Engineer: The target is the periplasmic nitrate reductase chaperone NapD from Selenomonas: MAIASLILQLEPGKAEQVQASLSSFSQLNIEKTTPTGELILVAEESSLTKLQQLCFDLEKIPGILGVLPSYVTTADEDDTDDSQN

The starting minibinder is: SSRLELMRIAFIAQLKRFLKRKGVEGIDVEKIVNEKYNEFLKKYKGDSEEEKVKKYNLAQKEIMREIIRKIKQ

The two are predicted to dock like this:
């Protein structure tokens, strides 16, 4: 199990449309919107490979300008490698 | 909000979900993360934003290791 925080950069005025599109992803939790228009998500995936695929899939959604993984960890005590972003 | 600030906010949300999944109570993740974030900003105030982002990712790993040690004690 991998848990990661993601920062979504959005086109101005697209937050509602993007959030509607995100509702089809059961592994995502929308945690916060920021005053500058970003979305903060927490994603739970079964593996780091699936997490990477999720990020690629999110980048394809209209209204998303970028997907920034902020931090990634595993459910076990072992952490991921030190290279992120 | 700056990119570092967004990373701090996102990390708190992630840690809360991580601890909830572990069934762990009694750890004030916001206090820990915010205190470490303020220390981080002082230590690296002369670095570029890109350098700070890389170093903050490392700092986040150290915070996570500290939390995991608390869980196991």

Analyst: Every structure here, and every gain, loss or lack of change in binding, is a computational estimate rather than a measurement.

Engineer: Does I9F+F18L+K61I reduce the binder's affinity for the target?

Analyst: Yes, predicted affinity drops sharply. In the starting binder, Ile9 and Phe18 on helix 1 lie by target Ile40 and Ile3 respectively, while Lys61 on helix 3 rests against target Tyr71. The variant cannot be placed reliably, and no single substitution can be blamed.

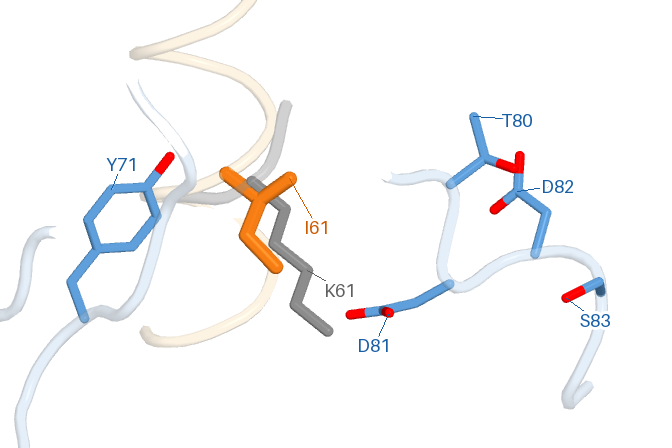
K61I, with the old side chain gray, the new one orange, and target residues including Tyr71 and Asp81 blue. Only one of the repeated predictions is pictured each time, with dashes for its possible hydrogen bonds; the text goes by what most predictions agree on, which may be fewer bonds.

Engineer: Is K61F a gain-of-affinity substitution?

Analyst: No, it lowers predicted affinity. A ring might seem a natural partner for target Tyr71, but the model finds no dependable binding arrangement. Lysine's flexibility or charge may suit this spot better.

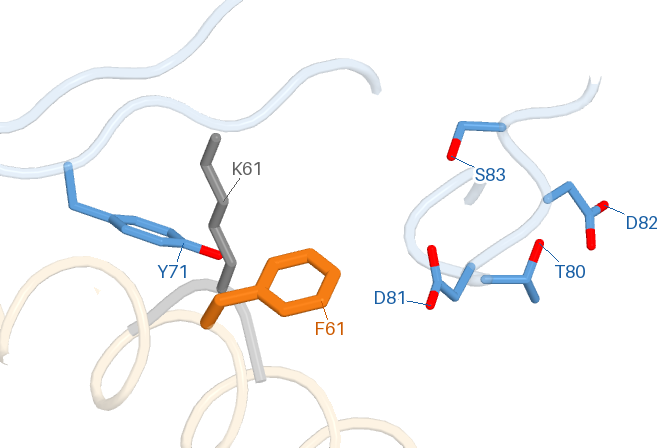
K61F with target Tyr71 and Thr80 through Ser83.

Engineer: Is this binder improved by F18T?

Analyst: It appears not; predicted binding holds level. Binder Phe18 leans on target Ile3, whereas the smaller threonine finds no lasting partner, so that contact seems dispensable.

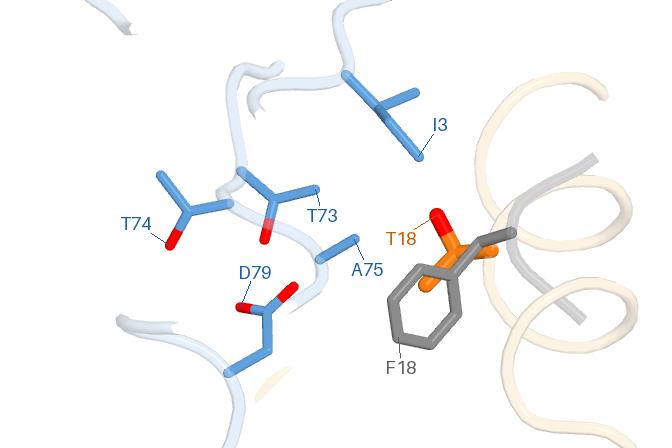
F18T with target Ile3, Thr73 and Thr74.

Engineer: Should M7K go forward into affinity maturation?

Analyst: It is optional, with binding predicted to be unaffected, and it is left out. On helix 1, binder Met7 only grazes target Ile7 and Ser70. Lysine hydrogen-bonds to the backbone of that serine, perhaps just repaying the cost of pulling its charge away from water.

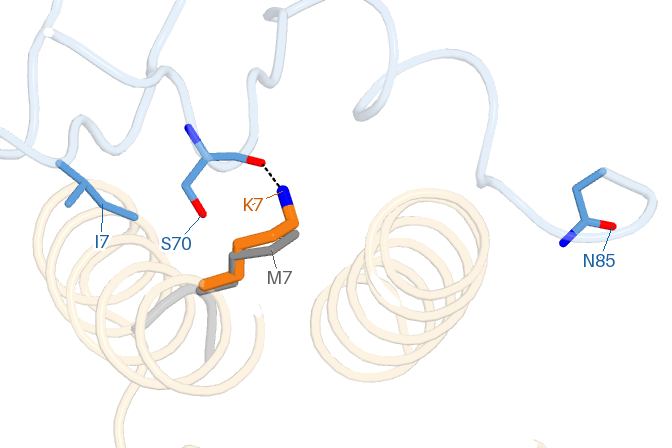
M7K with target Ile7, Ser70 and Asn85.

Engineer: Does I68Y weaken or strengthen binding to the target?

Analyst: Neither; computed binding is steady. Binder Ile68, on helix 3, brushes target Glu77. Tyrosine meets target Asp78 and hydrogen-bonds to the backbone of target Thr74, but these added contacts bring no clear benefit.

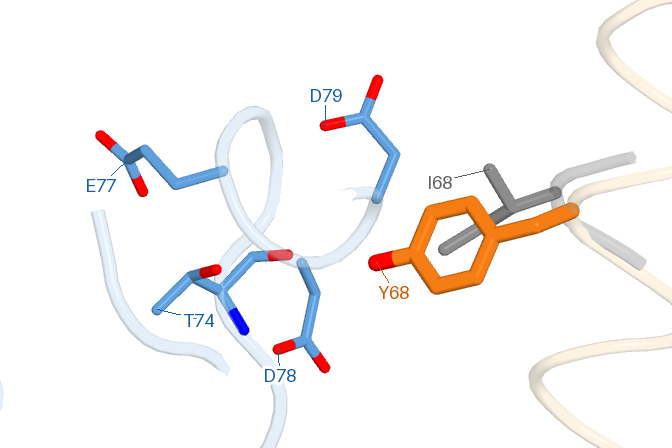
I68Y with target Thr74, Glu77 and Asp78.

Engineer: What's A13S likely to do to binding?

Analyst: Diminish it, according to the prediction. Both alanine and serine sit against target Glu31 from helix 1, so the contacts don't explain the loss. Serine's weaker preference for helices is one possibility.

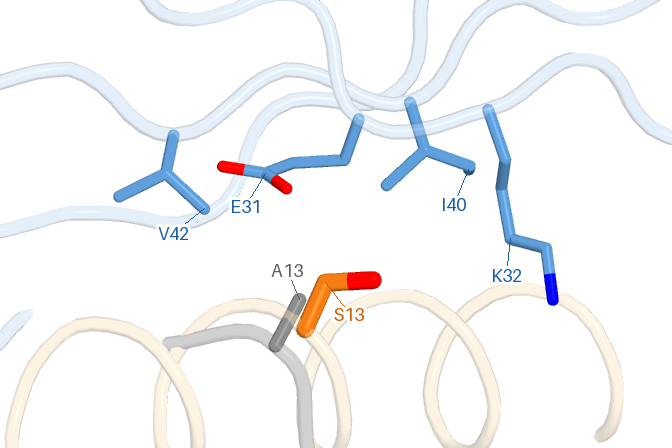
A13S with target Glu31, Lys32, Ile40 and Val42.

Engineer: Does M7W reduce the binder's affinity?

Analyst: No, predicted affinity stays about as it is. Tryptophan engages target Ile7 and Ser70 more fully than methionine does. Binder Gln14 trades a contact with target Tyr71 for a hydrogen bond to target Ser70, and binder Arg17 reaches target Glu44. The changes seem to balance out.

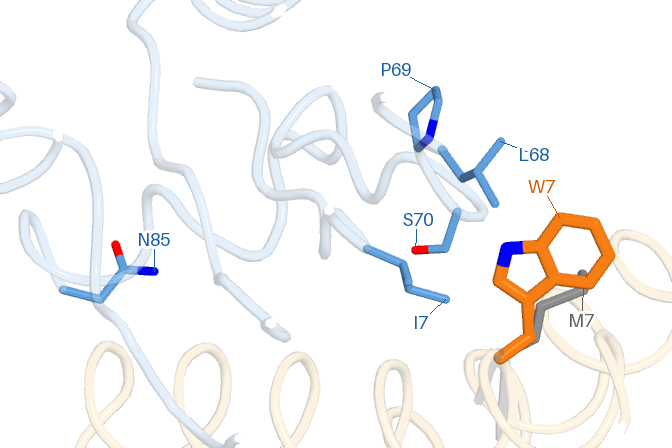
M7W with target Ile7, Leu68 and Ser70.

Engineer: Is A13F a gain-of-affinity substitution?

Analyst: Yes, predicted affinity improves, and this becomes the parent sequence on which later rounds build. The ring keeps the contact with target Glu31 and extends to target Lys32, although binder Ala10 loses touch with target Ile40. Charged side chains have nonpolar stems, which phenylalanine plausibly covers better than alanine can.

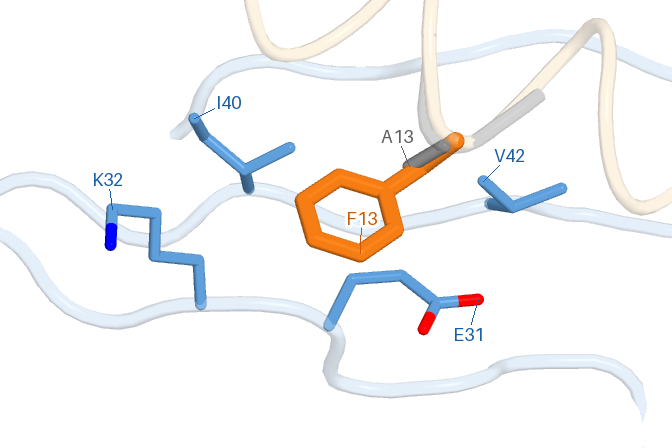
A13F with target Glu31, Lys32, Ile40 and Val42.

Engineer: Is the binder improved by L6K?

Analyst: It appears not; modelled binding worsens. Binder Leu6, on helix 1, lies against target Ile7 and Glu38. Lysine keeps both, adding a salt bridge to that glutamate and a hydrogen bond to target Thr36. Holding a charge beside the nonpolar isoleucine may cost more than those bonds return.

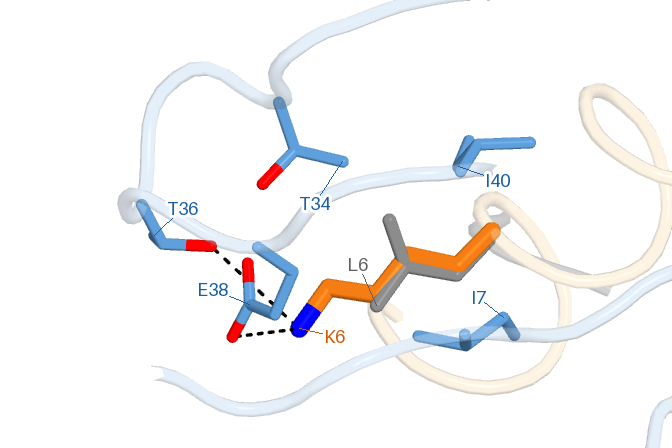
L6K with target Ile7, Thr36 and Glu38.

Engineer: Should F13R+R17E+M64W go forward?

Analyst: No; it is predicted to undermine binding severely, and no credible complex emerges. In the parent sequence, Phe13 covers target Glu31 and Lys32, Arg17 forms a salt bridge with that glutamate, and Met64 skims target Tyr71 and Thr73. Losing the ring and setting like charges together could both hurt, but this round cannot separate the substitutions.

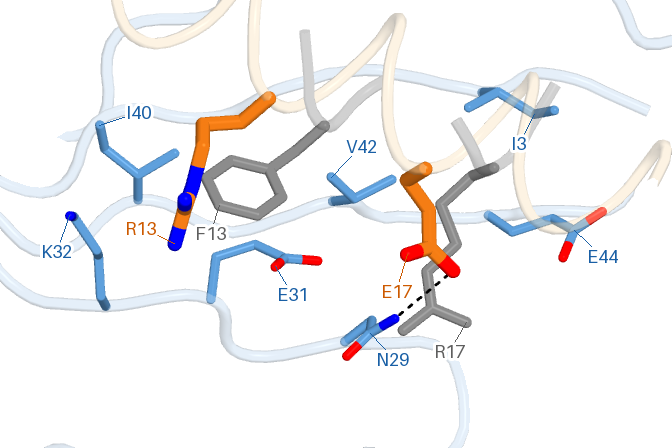
F13R+R17E with target Asn29, Glu31, Lys32 and Glu44.

Engineer: Does R17H+F18A+M64K weaken or strengthen binding?

Analyst: It weakens predicted binding. Binder His17 hydrogen-bonds to target Glu44 but gives up arginine's bonds to target Asn29 and Glu31. Binder Ala18 loses the contact phenylalanine now makes with target Thr73, and binder Arg21 leaves target Met1. Binder Lys64 meets target Tyr71 and pairs with target Asp78, yet the combination still falls short.

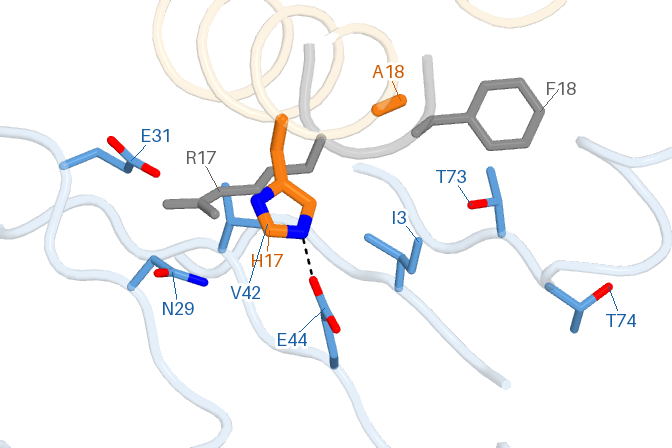
R17H+F18A with target Asn29, Glu31, Glu44 and Thr73.

Engineer: What's L6A+K61Y+R65N likely to do?

Analyst: It is expected to diminish binding greatly, leaving no trustworthy placement to inspect. The substitutions shorten the leucine beside target Ile7, replace the lysine against target Tyr71, and remove a helix 3 arginine with no stable partner. Earlier single substitutions make binder positions 6 and 61 suspects, without proving either responsible.

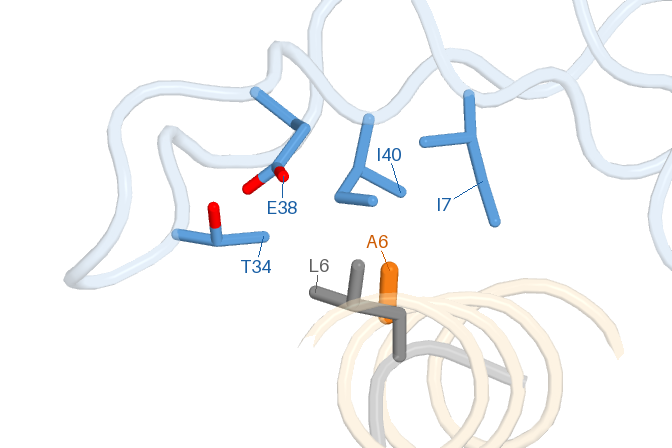
L6A with target Ile7, Thr34, Glu38 and Ile40.

Engineer: Does I9F alone reduce affinity?

Analyst: Yes, computed affinity falls. Binder Ile9 nestles against target Ile40 in the parent sequence, whereas phenylalanine contacts target Lys32 instead. The larger ring seems to sacrifice a good match between two aliphatic side chains.

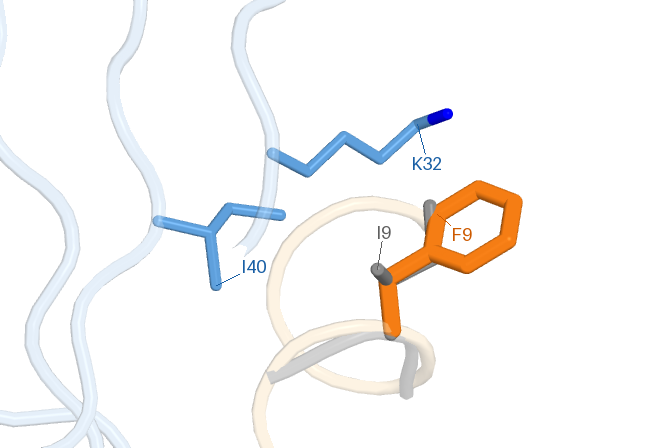
I9F with target Lys32 and Ile40.

Engineer: Is K22P a gain-of-affinity substitution?

Analyst: No, predicted affinity is essentially unchanged. Neither residue holds on to the target from this spot late in helix 1. Proline can disturb a helix, and neighbouring Arg21 does lose target Met1 and Glu44. New contacts elsewhere, including binder Arg3 with target Leu68 and binder Ile68 with target Glu77, may compensate.

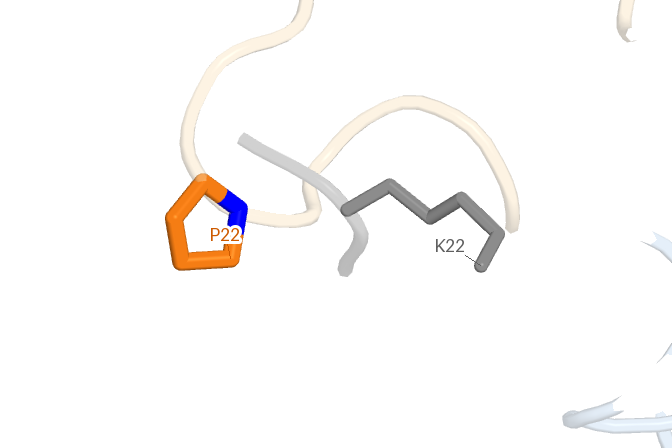
K22P, with the old binder laid onto the new pose and no target residue near enough to draw.

Engineer: Is the binder improved by L6D+F13I+R21K?

Analyst: It appears not; predicted binding is far worse, and the binder's position becomes uncertain. Aspartate brings a negative charge to the site facing target Ile7 and Glu38, isoleucine replaces the ring over target Glu31 and Lys32, and lysine replaces the arginine paired with target Glu44. Any of these could contribute.

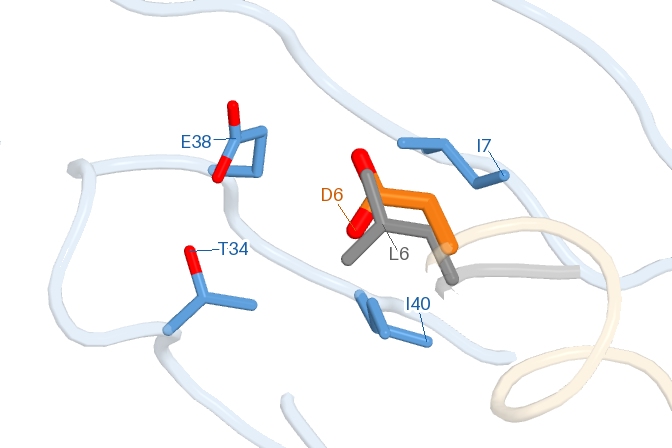
L6D with target Ile7, Thr34, Glu38 and Ile40.

Engineer: Should R3L+M64H+K72R go forward?

Analyst: Yes; it boosts predicted binding and joins A13F in the parent sequence. Where methionine only skims target Tyr71 and Thr73, binder His64 settles against both and hydrogen-bonds to the tyrosine. From previously unengaged positions, binder Leu3 grazes target Ile7 and Leu68, and binder Arg72 grazes target Asp82 and Ser83. Histidine makes the clearest new contacts, but the credit belongs to the set.

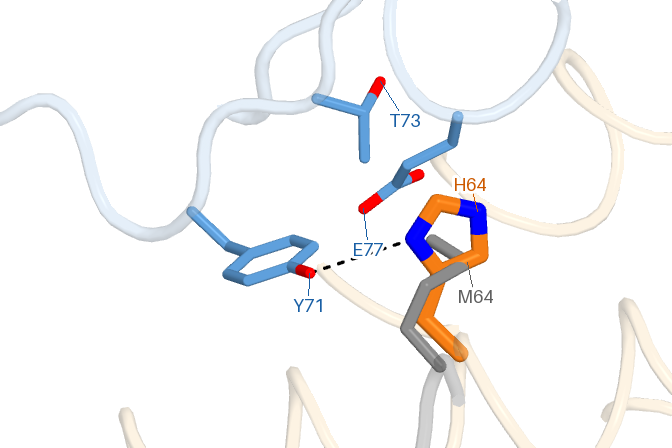
M64H with target Tyr71, Thr73 and Glu77.

Engineer: Does Q14H weaken or strengthen binding?

Analyst: It strengthens modelled binding and enters the parent sequence. Binder Gln14, on helix 1, hydrogen-bonds to target Ser5 and the backbones of target Ile3 and Tyr71. Histidine bonds instead to the target's Ser5 backbone and Thr73, while fitting against its Ile3, Ala4, Tyr71 and Val72. A flat, polar ring may span these strands well. Binder Arg17 also gains a salt bridge to target Glu44, and binder Phe18 meets target Thr73.

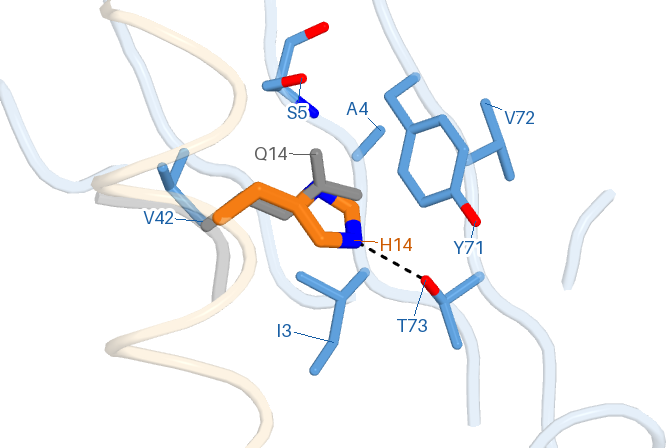
Q14H with target Ile3 through Ser5 and Tyr71 through Thr73.

Engineer: What's R17A likely to do to binding?

Analyst: Likely nothing, by the prediction, so the parent sequence stays. Alanine gives up salt bridges to target Glu31 and Glu44 and a hydrogen bond to target Asn29, retaining only faint contacts. Binder His14 gains hydrogen bonds to target Ser5 and the target's Tyr71 backbone, which may compensate, or the salt bridges may be worth little in water.

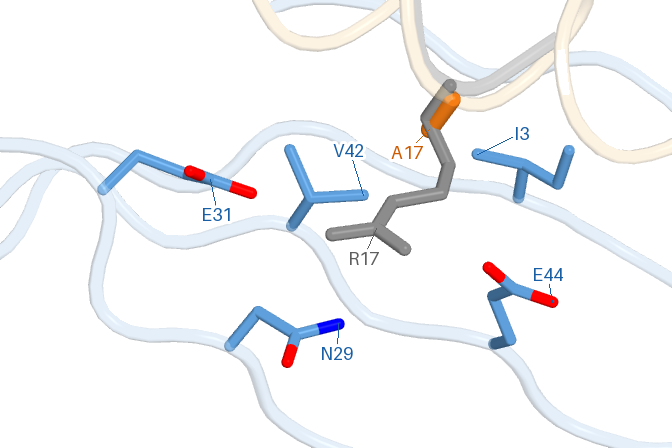
R17A with target Asn29, Glu31, Val42 and Glu44.

Engineer: Which design comes out best overall?

Analyst: The one carrying R3L+A13F+Q14H+M64H+K72R, which is predicted to bind far better than the start, with a confidently modelled interface: SSLLELMRIAFIFHLKRFLKRKGVEGIDVEKIVNEKYNEFLKKYKGDSEEEKVKKYNLAQKEIHREIIRKIRQ

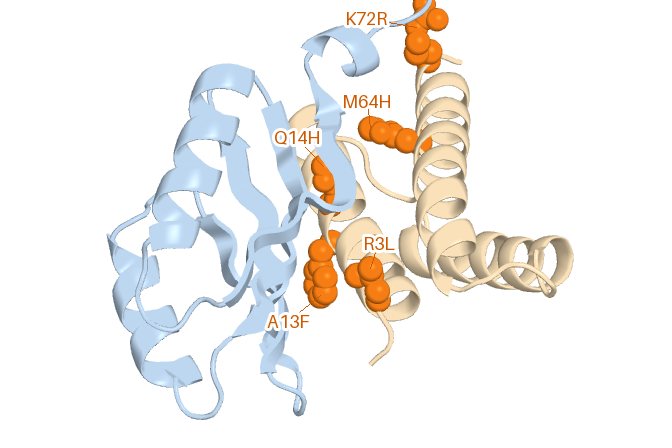
The whole final complex, with the target pale blue, the binder pale orange and side chains that differ from the start as orange spheres.

Engineer: What does this target want from a binder?

Analyst: On binder helix 1, the predictions favor aliphatic side chains at positions 6 and 9, with leucine against target Ile7 and isoleucine against target Ile40. They favor phenylalanine at 13, over target Glu31 and Lys32, and histidine at 14, linking the target strands that carry Ser5 and Thr73. Each of those two rings improves predicted binding as a single substitution.

On helix 3, the favored design surrounds target Tyr71 with Gln60, Lys61 and His64, joined by Phe11 from helix 1. At the ends, binder Leu3 meets target Leu68 and binder Arg72 reaches target Asp81 and Asp82, though these two and His64 are supported only as a group.

The predictions argue against lysine at binder position 6, phenylalanine at 9 or 61, and serine at 13. Acidic residues at 6 or 17 look unfavorable too, but appear only in combinations. Positions 7, 17, 18, 22 and 68 tolerate the single substitutions tried. Overall, the predictions favor a close fit along the target's strands, and an extra salt bridge or hydrogen bond alone is no assurance of a gain.